# Designing a minibinder for bacterial pimeloyl-ACP methyl ester carboxylesterase

Target sequence: MSAAARRFVASDGVGLAWYAWGEATQLPPVVLQHGYAASSALNWSATGVVGALLDAGRRVIAVDARGHGQSDKPGAADCYGEARMAQDLAELLAALQIGEFDLFGYSMGAVIGLLLASDHPGVRRLVVGGVGEGVIACGGVDRRVLPMEVLIAALRAPSVAQIAEPAAQAFRVFAEYAGNDLAALALQASRMHSTPLALQRVSAPTLVIAGQSDPLARQPHQLADALPQARWVTLAGDHLSLLRNTRFIEESLSFLNAAATVAPAAAQEPSP

Starting minibinder sequence: MSEEDEEFERLWKLARVALMFGHANPEQKEEIEKLMKRYIKEGVTEEQKKELLDEMDEILDEAAKEFEKQ

The two are predicted to dock like this:
Amino acid sequence: MSAAARRFVASDGVGLAWYAWGEATQLPPVVLQHGYAASSALNWSATGVVGALLDAGRRVIAVDARGHGQSDKPGAADCYGEARMAQDLAELLAALQIGEFDLFGYSMGAVIGLLLASDHPGVRRLVVGGVGEGVIACGGVDRRVLPMEVLIAALRAPSVAQIAEPAAQAFRVFAEYAGNDLAALALQASRMHSTPLALQRVSAPTLVIAGQSDPLARQPHQLADALPQARWVTLAGDHLSLLRNTRFIEESLSFLNAAATVAPAAAQEPSP
Amino acid sequence: MSEEDEEFERLWKLARVALMFGHANPEQKEEIEKLMKRYIKEGVTEEQKKELLDEMDEILDEAAKEFEKQ
Repeated sequence: MSAAARRFVASDGVGLAWYAWGEATQLPPVVLQHGYAASSALNWSATGVVGALLDAGRRVIAVDARGHGQSDKPGAADCYGEARMAQDLAELLAALQIGEFDLFGYSMGAVIGLLLASDHPGVRRLVVGGVGEGVIACGGVDRRVLPMEVLIAALRAPSVAQIAEPAAQAFRVFAEYAGNDLAALALQASRMHSTPLALQRVSAPTLVIAGQSDPLARQPHQLADALPQARWVTLAGDHLSLLRNTRFIEESLSFLNAAATVAPAAAQEPSP
Repeated sequence: MSEEDEEFERLWKLARVALMFGHANPEQKEEIEKLMKRYIKEGVTEEQKKELLDEMDEILDEAAKEFEKQ
């Protein structure tokens, strides 16, 4: 499902594209935050997540992070980082007079979600996907798997042919094909969050959901254990294919739409 | 299959190469490197690019099974 982009100007003057689907209901809206080098369209619409949330009776709001999608691409490194992106969400939601919401972040968007939830009392329930113990070890996206200097060099290379490492080549080709502004991506990579997250401050019930084959989401139980009120689920899939696994949205919806009390569940075995 | 679905599948497979290459075994890495070199050459058609991505995706299916066992 697609919607026309709406515009919001953040407190530092950066214009953000955001999208809304559905009508207000008794449950709060679900706010979606996409990952690095993606967009609301690629992460949430094209994977069927928006459609599934609407079918389940939820109002949906999604934001293209600064430097991504249809949002502005400021040219200064100081404009970037997941903490600023979390502030962007808080500012948008305040402008929309939304005081309570569910939050669903994937990959970089999971880091944004954790940062927001550590400081925003309006987060009712949090789903974080595509992350695991690397958030604890690295303070953000697992740079042991994705070294930022390798990504930056690939994004700034004059051509794909000049990139020696096949993973970096593939990333550069992906970023171009997805329509990214390579300079903006490089600036964000230079500012990826890397300091300890205040996970103990995330009071919202949280679901950590990870693909069994996702190197960026290893040991999701360790992330869940570091959160005050969380559980974890693993499913078949890698960092990208998890988004198309029907169990991904089914587990997320079961958590988000559950009755008011979410009792801790036993750790779940991987499922297909 | 719509054009949007085909574009998503290509994006998917490219991202998968980027994320899973480091976890492939040496033979798989060598094969993927050869396929990527062909993929980035000038003059490669869109149909050829799709075929190359499909080949890399099959190799990465095997790598994913090995990764899951760790």

All structures here, and every reported gain, loss or lack of effect, are computational estimates rather than measurements.

## 1. What does A15→P/F21→Y do to the starting binder?

The modelled interaction is about as strong as before. In the binder's first helix, P15 touches target F174 and L240 as alanine does, while Y21 keeps phenylalanine's place against target P166 and A167. Proline usually strains a helix, so its apparent tolerance deserves caution. The starting design remains the template, the best design so far, on which each candidate is built.

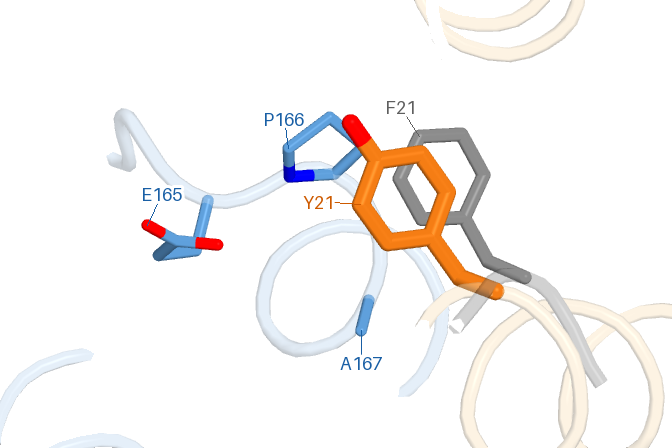
F21→Y beside target E165, P166 and A167, with the old side chain gray, the new one orange and target residues blue. Here and below, any dashes link polar atoms that lie close in one sampled model; only those that persist from model to model count as bonds in the text.

## 2. Does T45→S affect predicted binding?

Not appreciably, and the template stays. Binder position 45 lies in a loop, where neither threonine nor serine makes lasting contact with the target. Removing a methyl group here probably goes unnoticed at the interface.

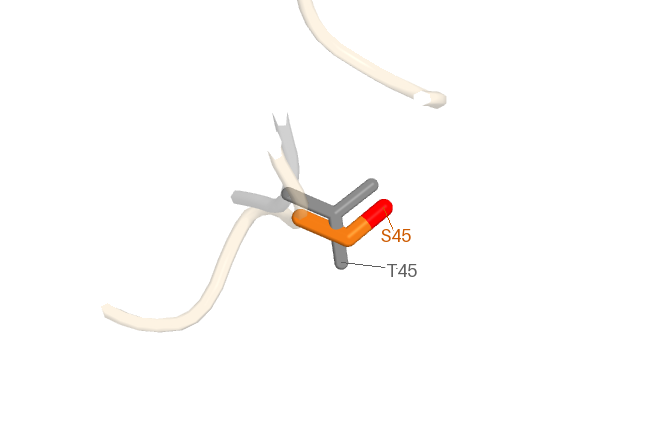
T45→S, with no target residue near enough to be drawn.

## 3. How does E33→K/F67→W compare with the template?

Predicted binding is essentially unchanged, so neither substitution is kept. Position 33, in the binder's second helix, touches target P166 with either charge, as suits an uncharged partner. In the third helix, W67 retains phenylalanine's contacts with target S213, P215 and R218 but loses D214. The larger ring finds no new partner.

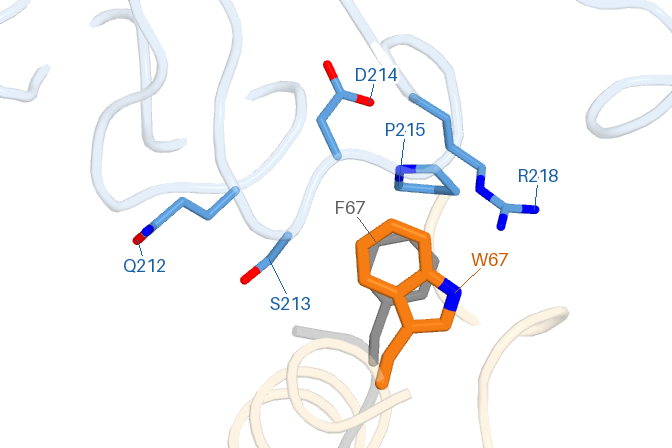
F67→W near target S213, D214, P215 and R218.

## 4. What follows from V17→Y?

The modelled interaction gets much weaker, and the candidate is dropped. Both side chains at this first-helix position touch target A170, while binder M36 loses its contact with target Q169. Those modest changes do not explain so large a decline. One possibility is that a compact valine fits against the target's helix where an aromatic ring crowds it.

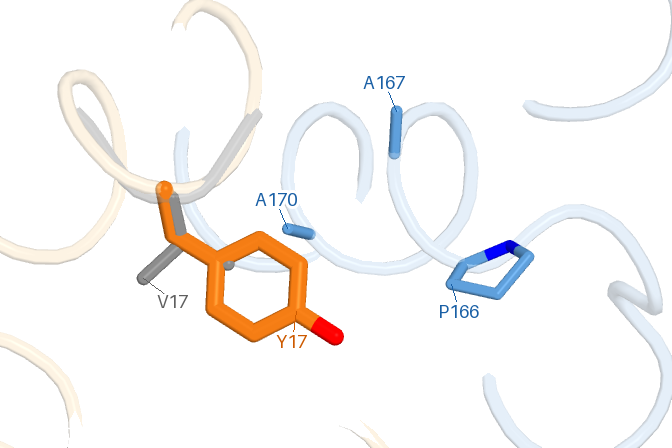
V17→Y with target P166, A167 and A170.

## 5. What is the effect of L11→W/V17→F?

This pair is predicted to destabilize the complex severely and is discarded. In the first helix, W11 keeps leucine's contacts with target L42, F174, Y177 and A178 and adds L240. F17 still meets target A170, but binder E68 loses its hydrogen bond to target S213.

As with candidate 4, an aromatic at 17 accompanies a large loss, which suggests that bulk is the problem more than tyrosine's hydroxyl. The contribution of W11 cannot be separated out.

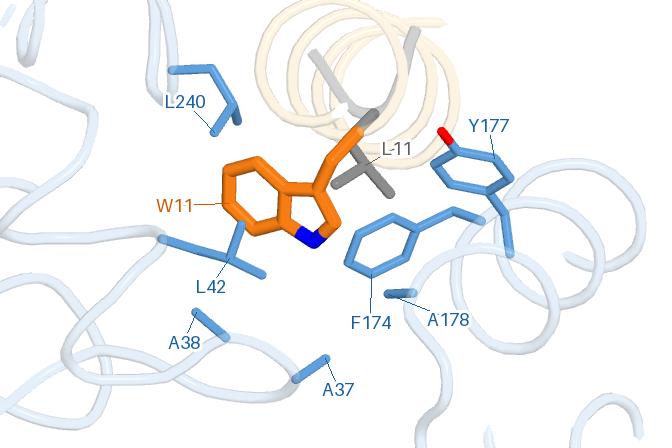
L11→W among target L42, F174, Y177, A178 and L240.

## 6. How does the binder respond to L11→A/F67→L?

By the model, it is about as likely to bind as the template, which stays. Binder A11 retains target F174 and Y177 but no longer reaches L42 or A178. Binder L67 keeps only target S213, and the hydrogen bond from binder E68 to that residue disappears. The contacts alone do not explain why these losses cost so little, but neither original side chain appears indispensable.

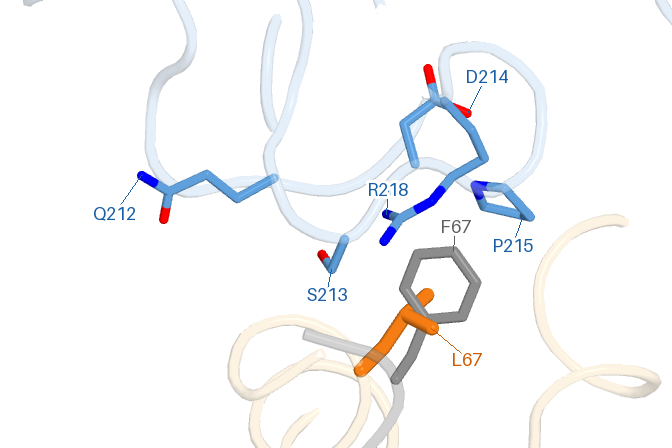
F67→L alongside target S213, D214, P215 and R218.

## 7. What does L19→V change?

It has little effect on the predicted stability of the complex and is not adopted. This first-helix residue keeps target L216 and H239 while exchanging L146 for P215. The largely nonpolar patch seems to accept either aliphatic side chain.

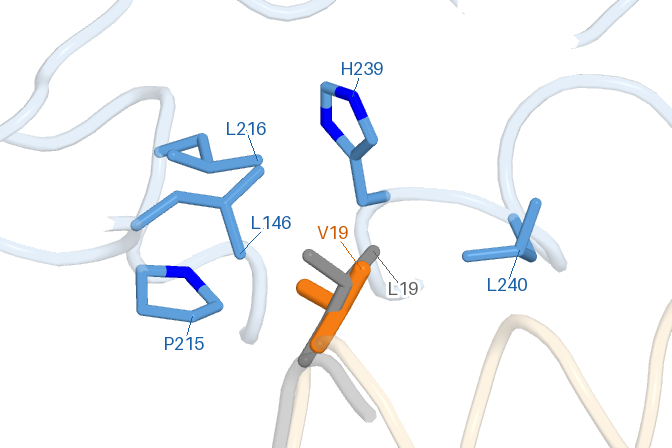
L19→V with target L146, P215, L216 and H239.

## 8. How does F21→W/F67→I fare?

It is predicted to impair binding, so the template is retained. Binder W21 stays against target P166 and A167, whereas I67 keeps S213 and loses D214, P215 and R218. Binder E68 gains a hydrogen bond to the backbone of target G237, and binder M36 loses target Q169.

Leucine at 67 sheds the same contacts in candidate 6 without a predicted penalty. That casts suspicion on the bulky W21, although isoleucine's branching could also matter.

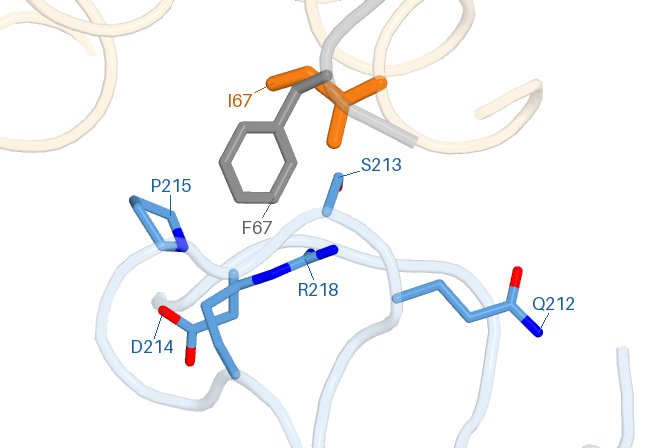
F67→I near target S213, D214, P215 and R218.

## 9. What happens with A15→Y?

The modelled interaction gets stronger, and this candidate becomes the template. Alanine in the binder's first helix touches target F174 and L240; tyrosine keeps these and extends to F171 and H239. Its ring plausibly fills space that a methyl group leaves empty among these aromatic and nonpolar side chains. Elsewhere, binder D5 gains a salt bridge to target R244, and binder L19 reaches target P215.

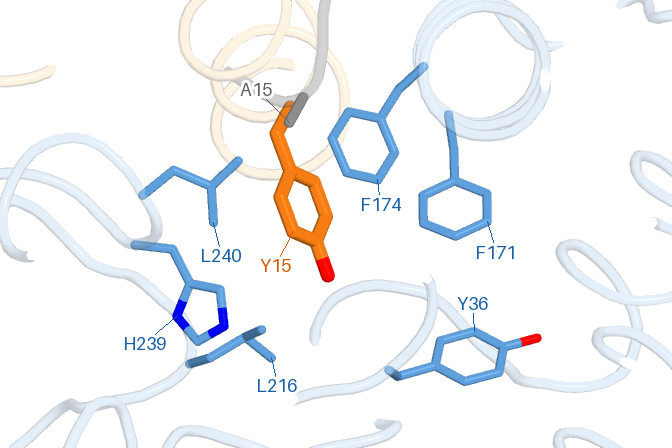
A15→Y among target F171, F174, H239 and L240.

## 10. What does R10→H/F21→W do to the template?

The model rates this candidate less likely to bind, and it is set aside. In the first helix, H10 touches target Y177 as arginine does, and W21 again meets target P166 and A167. Binder E9 replaces D5 in the salt bridge to target R244, while binder F8 trades target T47 and L240 for A46.

Tryptophan at 21 is shared with candidate 8, so it may be too large for this spot, though it is never tested alone.

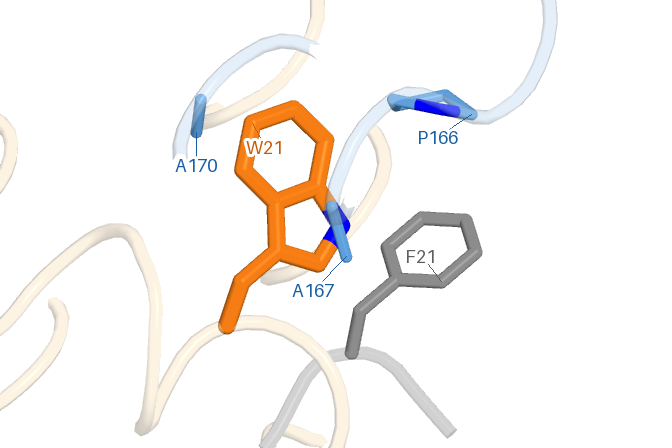
F21→W beside target P166, A167 and A170.

## 11. What comes of E7→K/W12→R?

The pair is predicted to stabilize the complex, and both substitutions join Y15 in the new template. Both lie in the first helix. K7 touches target Y177 just as glutamate does. R12 preserves tryptophan's contacts with target L240 and S241 and adds a salt bridge to D238.

Arginine suits this site because its aliphatic stem can rest on leucine while its positive tip meets aspartate. That is a plausible source of the gain, but K7 may contribute too.

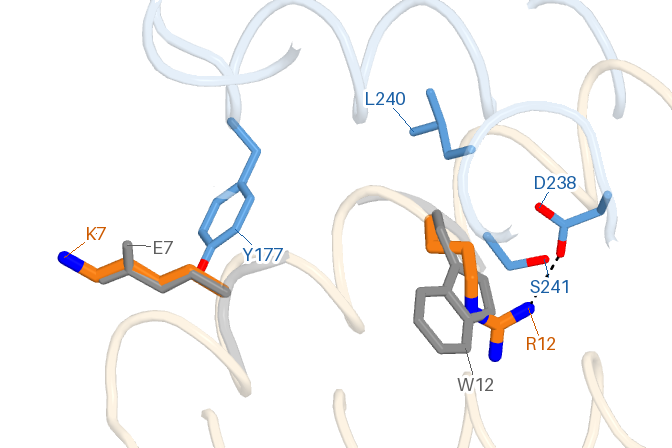
W12→R and E7→K with target Y177, D238, L240 and S241.

## 12. Where does F8→V/L19→V leave predicted binding?

About where it is in the template, so the pair is not carried forward. In the first helix, V8 keeps target R244 and gains A46, but gives up phenylalanine's contacts with L42, T47 and L240. Binder V19 loses target H239 while keeping V145, P215 and L216. A salt bridge from binder R16 to target D238 appears and may offset the reduced packing.

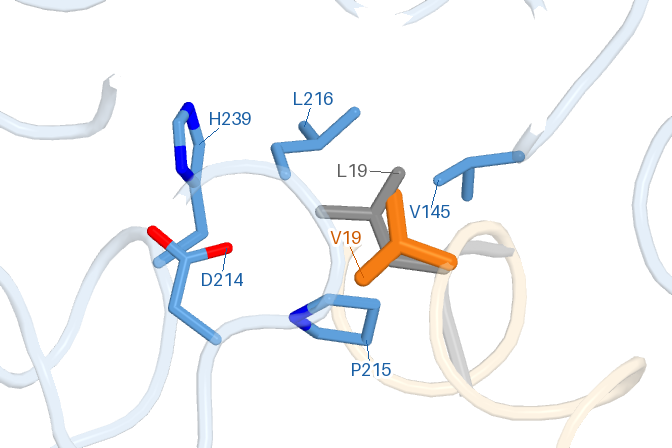
L19→V near target V145, P215, L216 and H239.

## 13. Does F67→M/Q70→R alter the modelled interaction?

Its strength holds roughly steady, as does the template. Binder M67 loses target D214, retains S213, P215 and R218, and makes a backbone hydrogen bond to R218. At the binder's tail, glutamine only grazes target R218, and arginine merely brushes R218 and Q219. Position 67 again seems tolerant of different hydrophobic side chains.

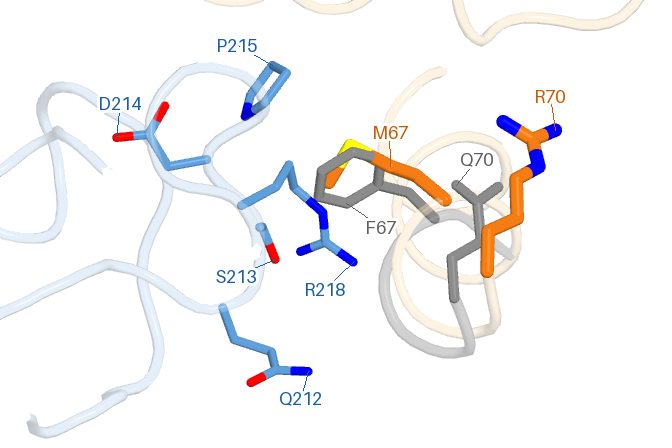
F67→M and Q70→R with target S213, D214, P215 and R218.

## 14. What difference does A18→V make?

Hardly any to predicted binding, so alanine stays. Either residue in the first helix touches target A170 and F171. Valine's extra methyl groups seem to fit but reach no new partner, while binder L19 loses target V145 and binder I40 loses target A161.

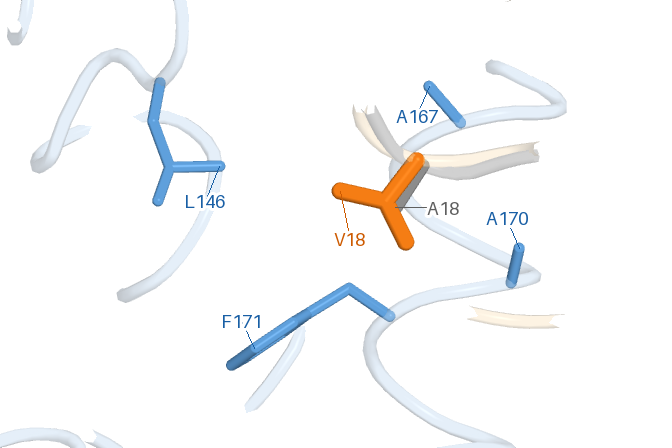
A18→V beside target A167, A170 and F171.

## 15. What is the result of Y15→M?

The complex is predicted to be about equally stable, and tyrosine is retained. Binder M15 keeps target F171, F174 and L240 but loses H239. Methionine and tyrosine both reach F171, which alanine and proline do not. This suggests that sufficient nonpolar reach matters more than an aromatic ring or a hydroxyl.

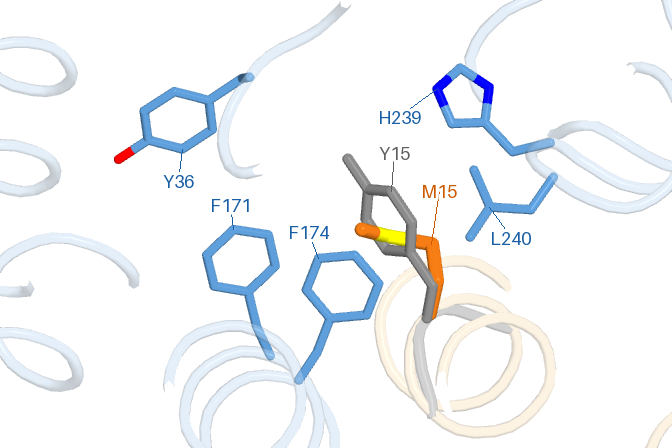
Y15→M among target F171, F174, H239 and L240.

## What does this target want from a binder?

The best design is candidate 11, carrying E7→K/W12→R/A15→Y. Its modelled interaction is much stronger than that of the starting design, and its interface is predicted with confidence.

Final sequence: MSEEDEKFERLRKLYRVALMFGHANPEQKEEIEKLMKRYIKEGVTEEQKKELLDEMDEILDEAAKEFEKQ

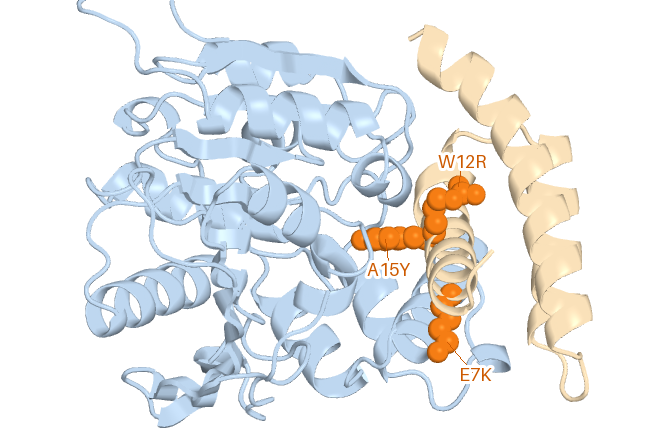
The whole final complex, with the target pale blue, the binder pale orange and side chains that differ from the start as orange spheres.

The binder's first helix carries most of the interface. Its L11, L14, Y15, V17 and A18 line the target helix spanning A170 to A178, and L19 meets target P215, L216 and H239. Binder M36 and I40 add contacts around target Q169, while F67 and E68 sit by target S213.

The predictions favor a long, largely nonpolar side chain at binder position 15, tyrosine or methionine, that reaches target F171 as well as F174 and L240. They also favor arginine at 12, pairing with target D238, though it is tested only together with lysine at 7.

Position 17 is best kept compact, as valine, and position 21 as phenylalanine or perhaps tyrosine. Position 18 accepts alanine or valine, and 19 leucine or valine. In paired substitutions, 8 and 11 tolerate smaller nonpolar residues, and 67 tolerates tryptophan, leucine or methionine, all without predicted gain. The clearest things to avoid are an aromatic ring at 17 and, less certainly, tryptophan at 21.